The starting design was an antibody Fv, with a heavy chain (HC) and a light chain (LC), seated against the loops and helices around the cysteine pair of a glutaredoxin from Pseudomonadota. Every structure and every verdict on binding here was computed, not measured.

Target: MAKITIYTTMFCPYCIRAKKLLKSKGQEFEEIDIGEHPRERAVMMEKAGGARTVPQIFIGDRHVGGCDDLYALERAGKLDPLLA

Starting design: VH: QVQLQQSDAELVKPGASVKISCKASGYTIDDHIMHWAKQKPEQGLEWIGYIDPDTGNTKYNEKFKGKATLTADKSSSTAYMQLNSLTSEDSAVYFCKRQFDPHWGQGTTLTVSS VL: DIQMTQSPASLSVSVGETVTITCRASENIDDFVAWYQQKQGKSPQLLVYAADNLADGVPSRFSGSGSGTQYSLKINSLQSEDFGSYYCQHDLRYYLTFGGGTRLEIK

Predicted starting complex, target first:
């Protein structure tokens, strides 16, 4: 099973929505809160090709993107194969 | 600790311009979108627009296009809102707030009076 | 643009009563709703985010609910410190719209 990492901030509704989808798939994931944590934000940005926004979602080494990207994979039936 | 410190109250004459500042501390200003809102006395909150300090991109409520100009200066960690051609309808408290965050600036009272 | 219609505009209620404030969005806002309390002369304070998540330090008598286009803030067992103005706010697609507000007065 690939490890899932999601970078978040506490009050972000897109982060909450992304986590809900992952939980609905029975997935455990590492959540890294970048709020007021500039080191963690810098790590996220480097891994995400410079993206500054949350959430940023990684399945294994693959950068999925943000909440909309995760849901686009779900709508296309492509998320379950990545989680397998 | 994240803080948004706004500039002091302003008393100005009709027709003038004013520039309200919102100094950010406790984080890198580029990392979060900054919103501005207006509240006239004993009235509700009205969204003015936002700026993404990283890119300089802005979006305005149509009501405030031409009235408000939003900018940000990374080197001073400060967001700005300029209001032009002031009238008594511009008398209000103005707030900055960081997107998806409980933190608001303390507000800047603008009074436009002859 | 998405419109937020908040009701009621004002309420006068007694301590201990239960209050429900509603917001209707002109289109689906997918739980992108926050609720704020504002005391006179102060900045708004966050109560609820993402429709139903209670912010830290907010008493459990406050709760948010709803989905789609209709959302509510409920205050159980009202306390005297709860008077003030209340606003819903959406933040879908990075712009904000505020409801018209509800002034809550204690009898």
């Amino acid at each position: 099973m690939a490890k899932i990492t999601i970078y978040t901030t506490m009050f972000c509704p897109y982060c909450i929505r992304a986590k809900k989808l992952l939980k609905s798939k029975g997935q455990e994931f590492e959540e890294i809160d970048i709020g007021e944590h500039p080191r963690e934000r810098a790590v996220m940005m480097e891994k995400a090709g410079g993206a500054r926004t949350v959430p940023q979602i990684f399945i294994g080494d693959r950068h999925v993107g943000g909440c909309d990207d995760l849901y686009a994979l779900e709508r296309a039936g492509k998320l379950d194969p990545l989680l397998a | 600790q994240v803080q948004l410190q706004q500039s002091d109250a302003e008393l100005v004459k009709p027709g003038a311009s004013v520039k309200i500042s919102c100094k950010a501390s406790g984080y890198t200003i580029d990392d979060h979108i900054m919103h501005w809102a207006k509240q006239k006395p004993e009235q509700g909150l009205e969204w003015i627009g936002y700026i993404d300090p990283d890119t300089g991109n802005t979006k305005y409520n149509e009501k405030f296009k031409g009235k408000a100009t939003l900018t940000a200066d990374k080197s001073s960690s400060t967001a700005y809102m300029q209001l032009n051609s002031l009238t008594s309808e511009d008398s209000a408290v103005y707030f900055c707030k960081r997107q998806f965050d409980p933190h608001w600036g303390q507000g800047t009272t603008l009074t436009v009076s002859s | 643009d998405i419109q937020m219609t908040q009701s009621p505009a004002s309420l006068s209620v007694s301590v201990g009563e239960t209050v429900t404030i509603t917001c209707r969005a002109s289109e689906n806002i997918d739980d992108f709703v926050a609720w704020y309390q504002q005391k006179q002369g102060k900045s708004p304070q966050l109560l609820v985010y993402a429709a139903d998540n209670l912010a830290d330090g907010v008493p459990s008598r406050f709760s948010g609910s709803g989905s789609g286009t209709q959302y509510s803030l409920k205050i159980n067992s009202l306390q005297s410190e709860d008077f003030g103005s209340y606003y819903c706010q959406h933040d879908l697609r990075y712009y904000l719209t505020f409801g018209g507000g509800t002034r809550l007065e204690i009898k």

Binder residues carry HC or LC and are numbered sequentially along each chain; unprefixed residues are the target's. The interface centred on a largely nonpolar patch. HC F100 lay against C12, P13 and Y14, LC F32 against P13 and Y14, and LC Y49 against F11 and I16, while HC P102 and LC L46 also met F11. Around this patch, salt bridges joined HC D31 to R41 and R52, HC D54 to R52, and LC D30 to R17.

The first step combined LC F32→L, in CDR-L1 over P13 and Y14, with LC Y49→L, in the framework beside F11 and I16. The predicted effect was a tighter hold, and the double mutant became the parent sequence. Both leucines kept the old contacts, LC L49 added P13, and R52 exchanged HC D31 for HC D52 as a partner. A smaller side chain may have let the surfaces settle closer, but this step alone could not credit either mutation.

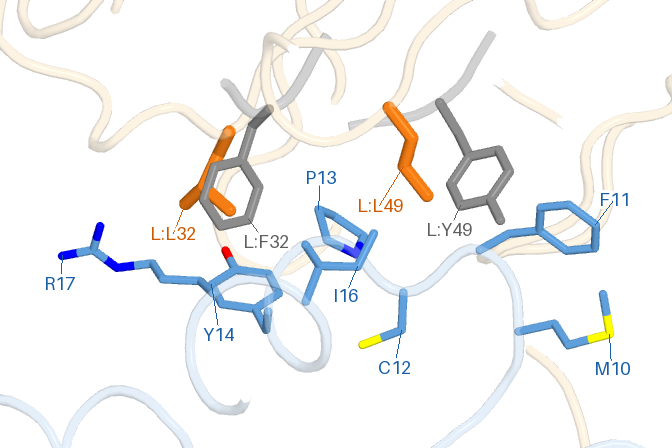
LC F32→L and LC Y49→L near F11, P13, Y14 and I16, with old side chains gray, new ones orange and target residues blue. The close-ups each come from a single predicted structure, whose polar contacts are dashed; a bond that most other predictions lack is treated as absent in the text.

LC D30→K reversed the charge of a CDR-L1 residue that met R17 through packing, a salt bridge and a backbone hydrogen bond. Carrying lysine, the binder was predicted to bind like the parent sequence, which was retained. The salt bridge disappeared, but the packing and backbone bond survived, and new contacts elsewhere may have offset the losses.

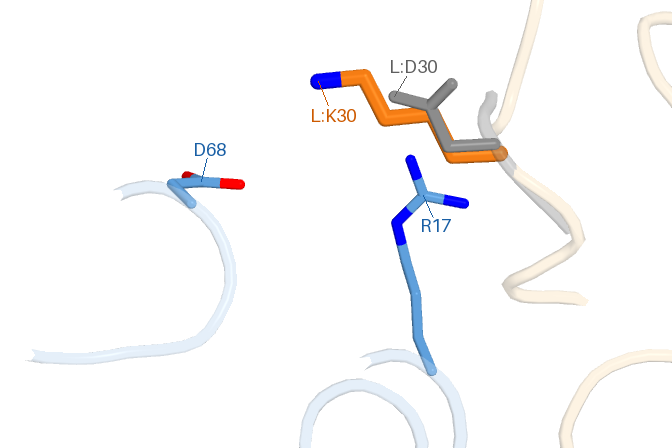
LC D30→K beside target R17 and D68.

LC L49→I moved the branch point of the side chain resting on F11, P13 and I16. Once isoleucine was in place, modelled binding was much as before, and leucine stayed. Isoleucine reached the same residues, suggesting that either aliphatic shape suited the patch.

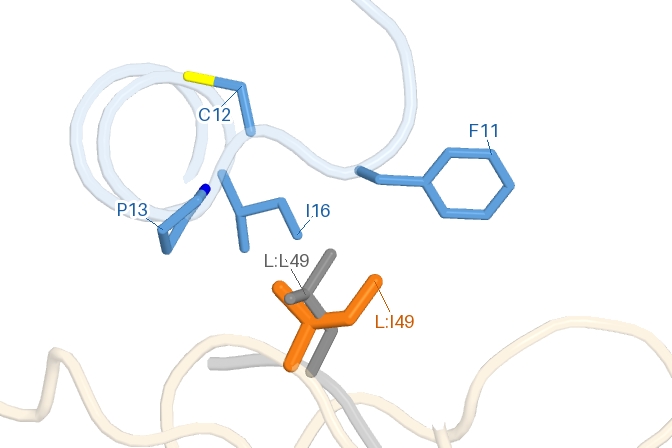
LC L49→I beside target F11, P13 and I16.

In CDR-L2, LC N53→V replaced an amide lying against I16 with a nonpolar group. The computed hold was neither tighter nor looser, and the mutation was set aside. Valine also touched I16, apparently gaining little from its greater hydrophobicity.

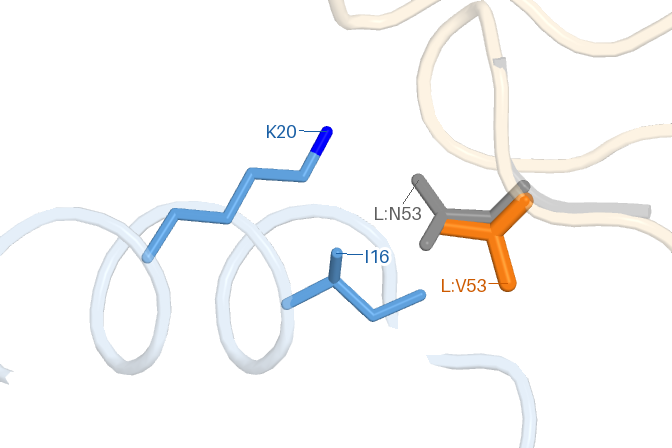
LC N53→V beside target I16 and K20.

LC N53→D gave the same neighbour of I16 a negative charge with little change of shape. With aspartate, the binder was predicted to bind worse than the parent sequence, so asparagine remained. Aspartate still met I16 but formed no salt bridge with nearby K20, and LC L49 lost P13. Since valine had been tolerated, the likely cost was an unpaired charge against a nonpolar surface.

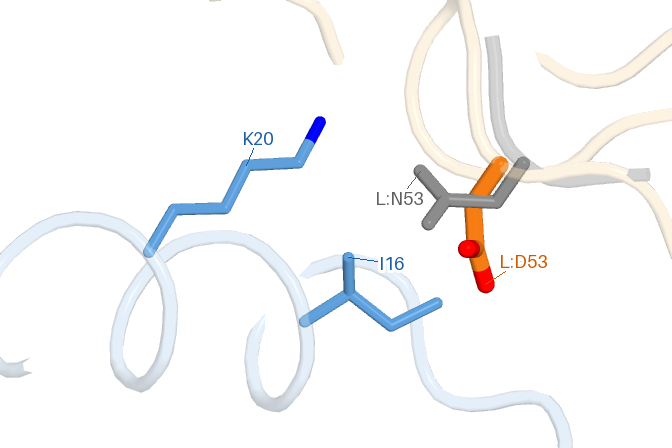
LC N53→D beside target I16 and K20.

LC R93→K altered a CDR-L3 residue that paired with D68 and shared a backbone hydrogen bond with Y14. After the exchange, the binder was expected to hold as before, and arginine was kept. Lysine preserved only the backbone bond, which implied that the D68 salt bridge contributed little.

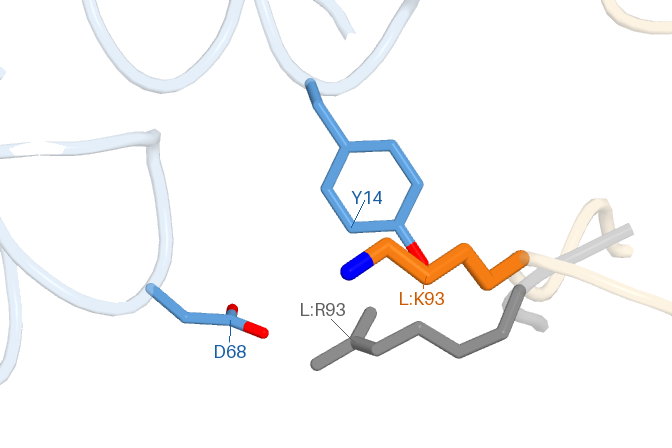
LC R93→K beside target Y14 and D68.

LC L32→Y returned an aromatic ring to the position over P13 and Y14. The change tightened the predicted hold and entered the parent sequence. Tyrosine kept both contacts and extended to R17, while LC R93 left D68 and settled against Y14 and T53. The longer, polar-tipped ring probably suited a site where nonpolar surface gave way to an arginine.

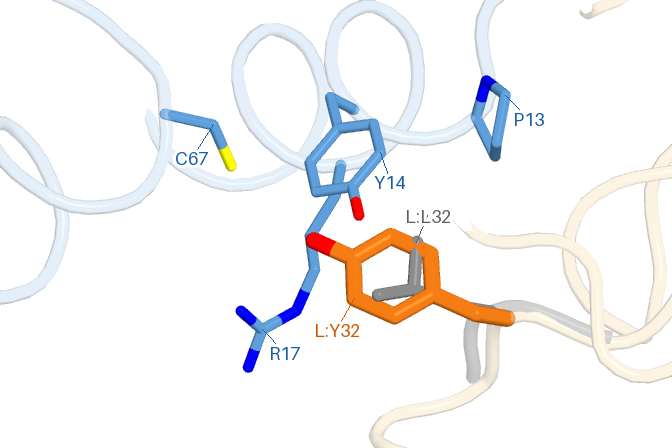
LC L32→Y beside target P13, Y14 and R17.

LC L96→M changed a CDR-L3 residue with no lasting target contact. Carrying methionine, the binder was modelled as binding better, and the mutation was carried forward. Methionine made no steady contact either, so the contacts left the gain unexplained.

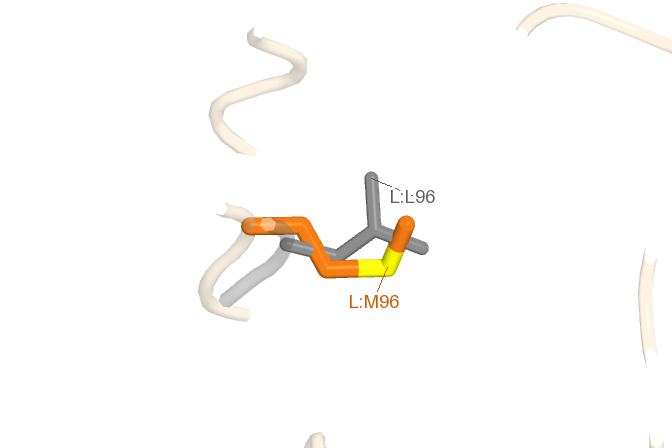
LC L96→M, with no target residue near enough to be drawn.

LC L49→Y restored the original tyrosine where leucine touched F11, P13 and I16. With it installed, predicted binding was far looser, and leucine stayed. The complex could not be modelled reliably. The ring, though accommodated in the starting design, may have been too bulky for the interface as it now stood.

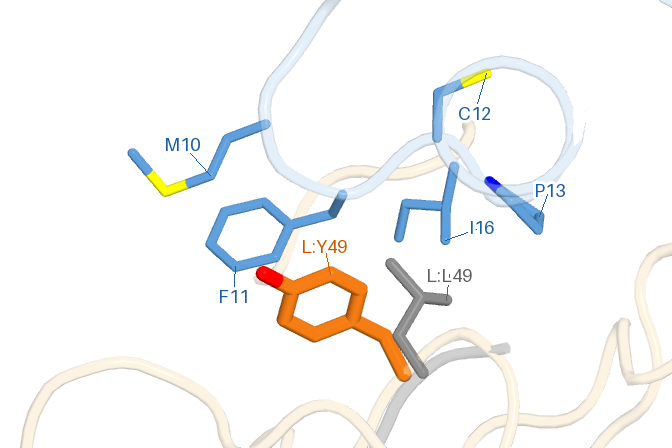
LC L49→Y with target F11, P13 and I16.

The next step paired LC D30→S, at the backbone bond to R17, with LC Y32→H, at the ring covering P13, Y14 and R17. The effect on the computed hold was a large loss, and neither mutation was kept. No dependable binding geometry emerged, and the loss could not be assigned to either alone.

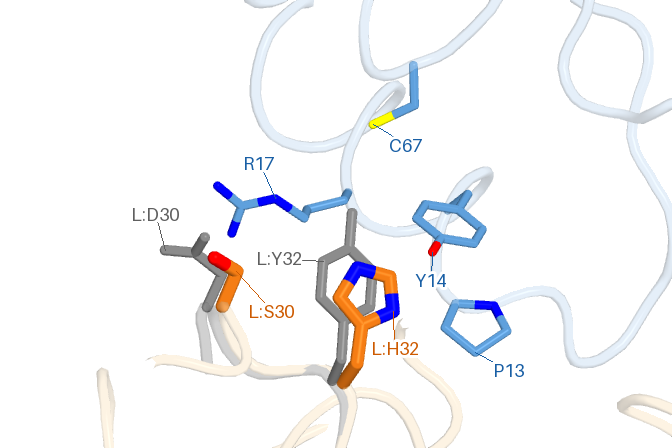
LC D30→S and LC Y32→H with target P13, Y14 and R17.

LC D30→K was then tried in the current parent sequence, where the aspartate's steady link to R17 was its backbone bond. Bearing lysine, this binder was predicted to bind far worse, and aspartate remained. Lysine kept the bond and lay against R17, but LC R93 lost its packing on Y14 and its hydrogen bond to the V54 backbone. The same mutation had earlier been neutral; perhaps like charges were harder to accommodate once LC Y32 also bordered R17.

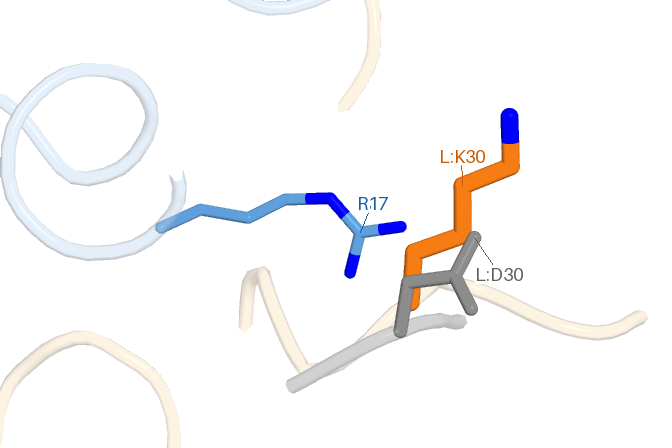
LC D30→K beside target R17.

HC F100→Y added a hydroxyl to the CDR-H3 ring on C12, P13 and Y14. Once it was added, the modelled complex was looser, and phenylalanine was retained. Tyrosine kept those contacts and reached F11, which LC L46 lost. The extra reach may not have repaid the cost of placing a polar group in nonpolar surroundings.

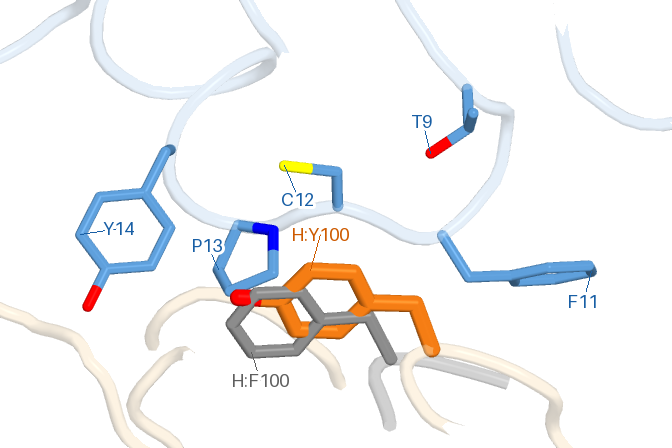
HC F100→Y beside target F11, C12, P13 and Y14.

LC L49→Y, at the contact with F11, P13 and I16, was next combined with LC A55→V, at a CDR-L2 position that did not consistently touch the target. The predicted hold became far weaker, and the parent sequence stood. The binder again had no reliable placement. Tyrosine alone had done as much, making it the likely cause.

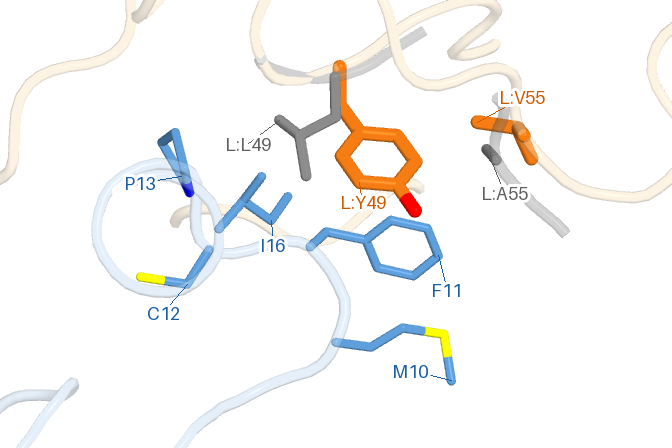
LC L49→Y and LC A55→V with target F11, P13 and I16.

LC Y32→E exchanged the ring spanning P13, Y14 and R17 for a flexible acid. Carrying glutamate, the binder was predicted to bind far worse than the parent sequence, and tyrosine stayed. The model was too uncertain to show new contacts. Any attraction to R17 probably could not compensate for losing the nonpolar cover over P13 and Y14.

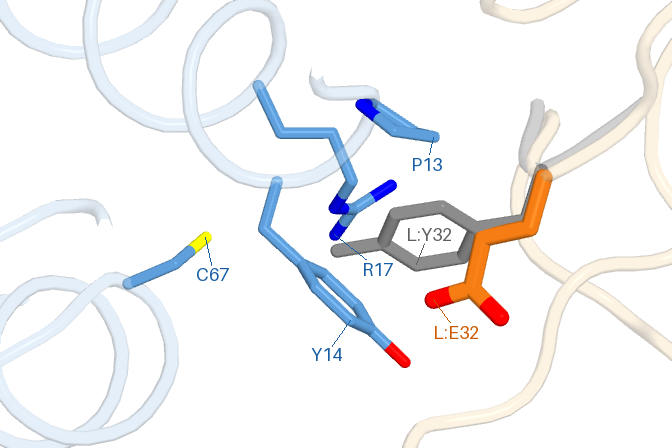
LC Y32→E with target P13, Y14 and R17.

LC A55→V was also paired with HC H32→Y in CDR-H1. The alanine made no stable contact, and the histidine only grazed E36 and R41. With both mutations in place, the binder was predicted to bind more tightly, and it became the parent sequence. HC Y32 hydrogen-bonded to E36, while LC V55 brushed F11 and LC L46 lost its contact there. The new bond was a plausible source of the gain, but neither mutation was tested alone.

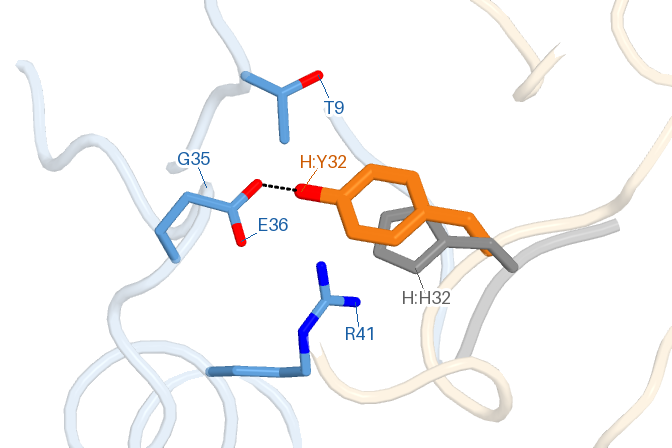
HC H32→Y beside target E36 and R41.

HC D52→Q in CDR-H2 and HC R98→K in CDR-H3 changed the salt-bridge partners of R52 and E36, respectively. The computed hold was far looser, and both were discarded. Neither new residue held a steady contact, and LC R93 lost its packing on Y14 and T53 and its bond to V54. Glutamine lacked the charge and lysine perhaps the reach, although their separate costs were unknown.

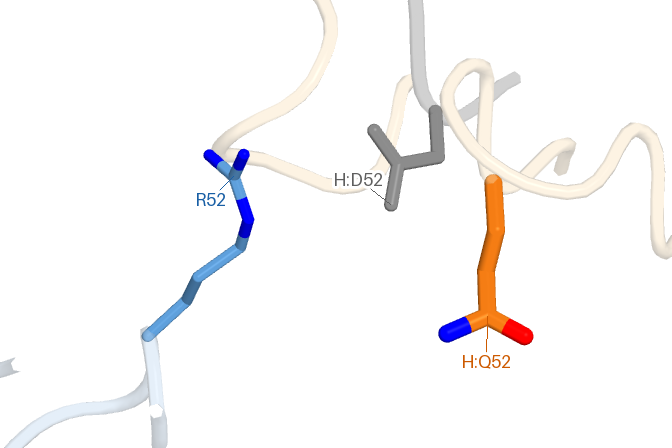
HC D52→Q beside target R52.

The best design overall carried HC H32→Y together with LC F32→Y, LC Y49→L, LC A55→V and LC L96→M. Its interface was modelled with confidence, and it was predicted to bind far better than the starting design.

Final design: VH: QVQLQQSDAELVKPGASVKISCKASGYTIDDYIMHWAKQKPEQGLEWIGYIDPDTGNTKYNEKFKGKATLTADKSSSTAYMQLNSLTSEDSAVYFCKRQFDPHWGQGTTLTVSS VL: DIQMTQSPASLSVSVGETVTITCRASENIDDYVAWYQQKQGKSPQLLVLAADNLVDGVPSRFSGSGSGTQYSLKINSLQSEDFGSYYCQHDLRYYMTFGGGTRLEIK

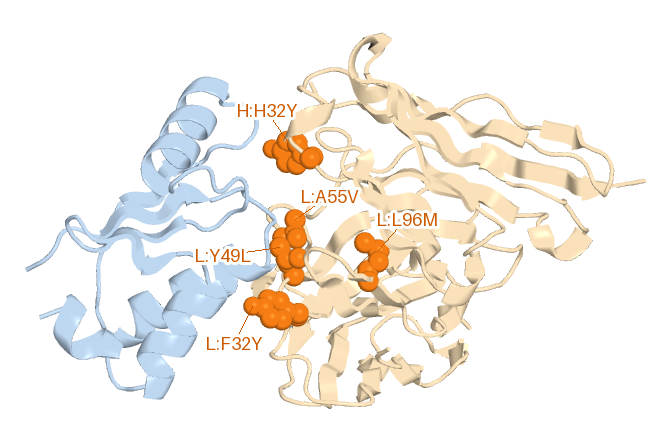
The whole final complex, with the target pale blue, the binder pale orange and the side chains that differ from the start as orange spheres.

The predictions favored close nonpolar cover of the patch formed by F11, C12, P13, Y14 and I16. That meant phenylalanine at HC 100, leucine or isoleucine at LC 49, and a tyrosine at LC 32 long enough to reach R17. At the rim, the preferred design matched the target's charges: LC D30 faced R17, LC D52 faced K20, HC D31 faced R41, and HC D52 and HC D54 shared R52, while HC R98 and HC Y32 engaged E36. Methionine at LC 96 was also favored, for no evident reason.

The predictions disfavored tyrosine at LC 49 or HC 100, an acid at LC 32 or LC 53, and, in the later parent sequence, lysine at LC 30. They also argued against replacing LC D30 and LC Y32 together with serine and histidine, and against giving up both the HC D52 and HC R98 salt bridges.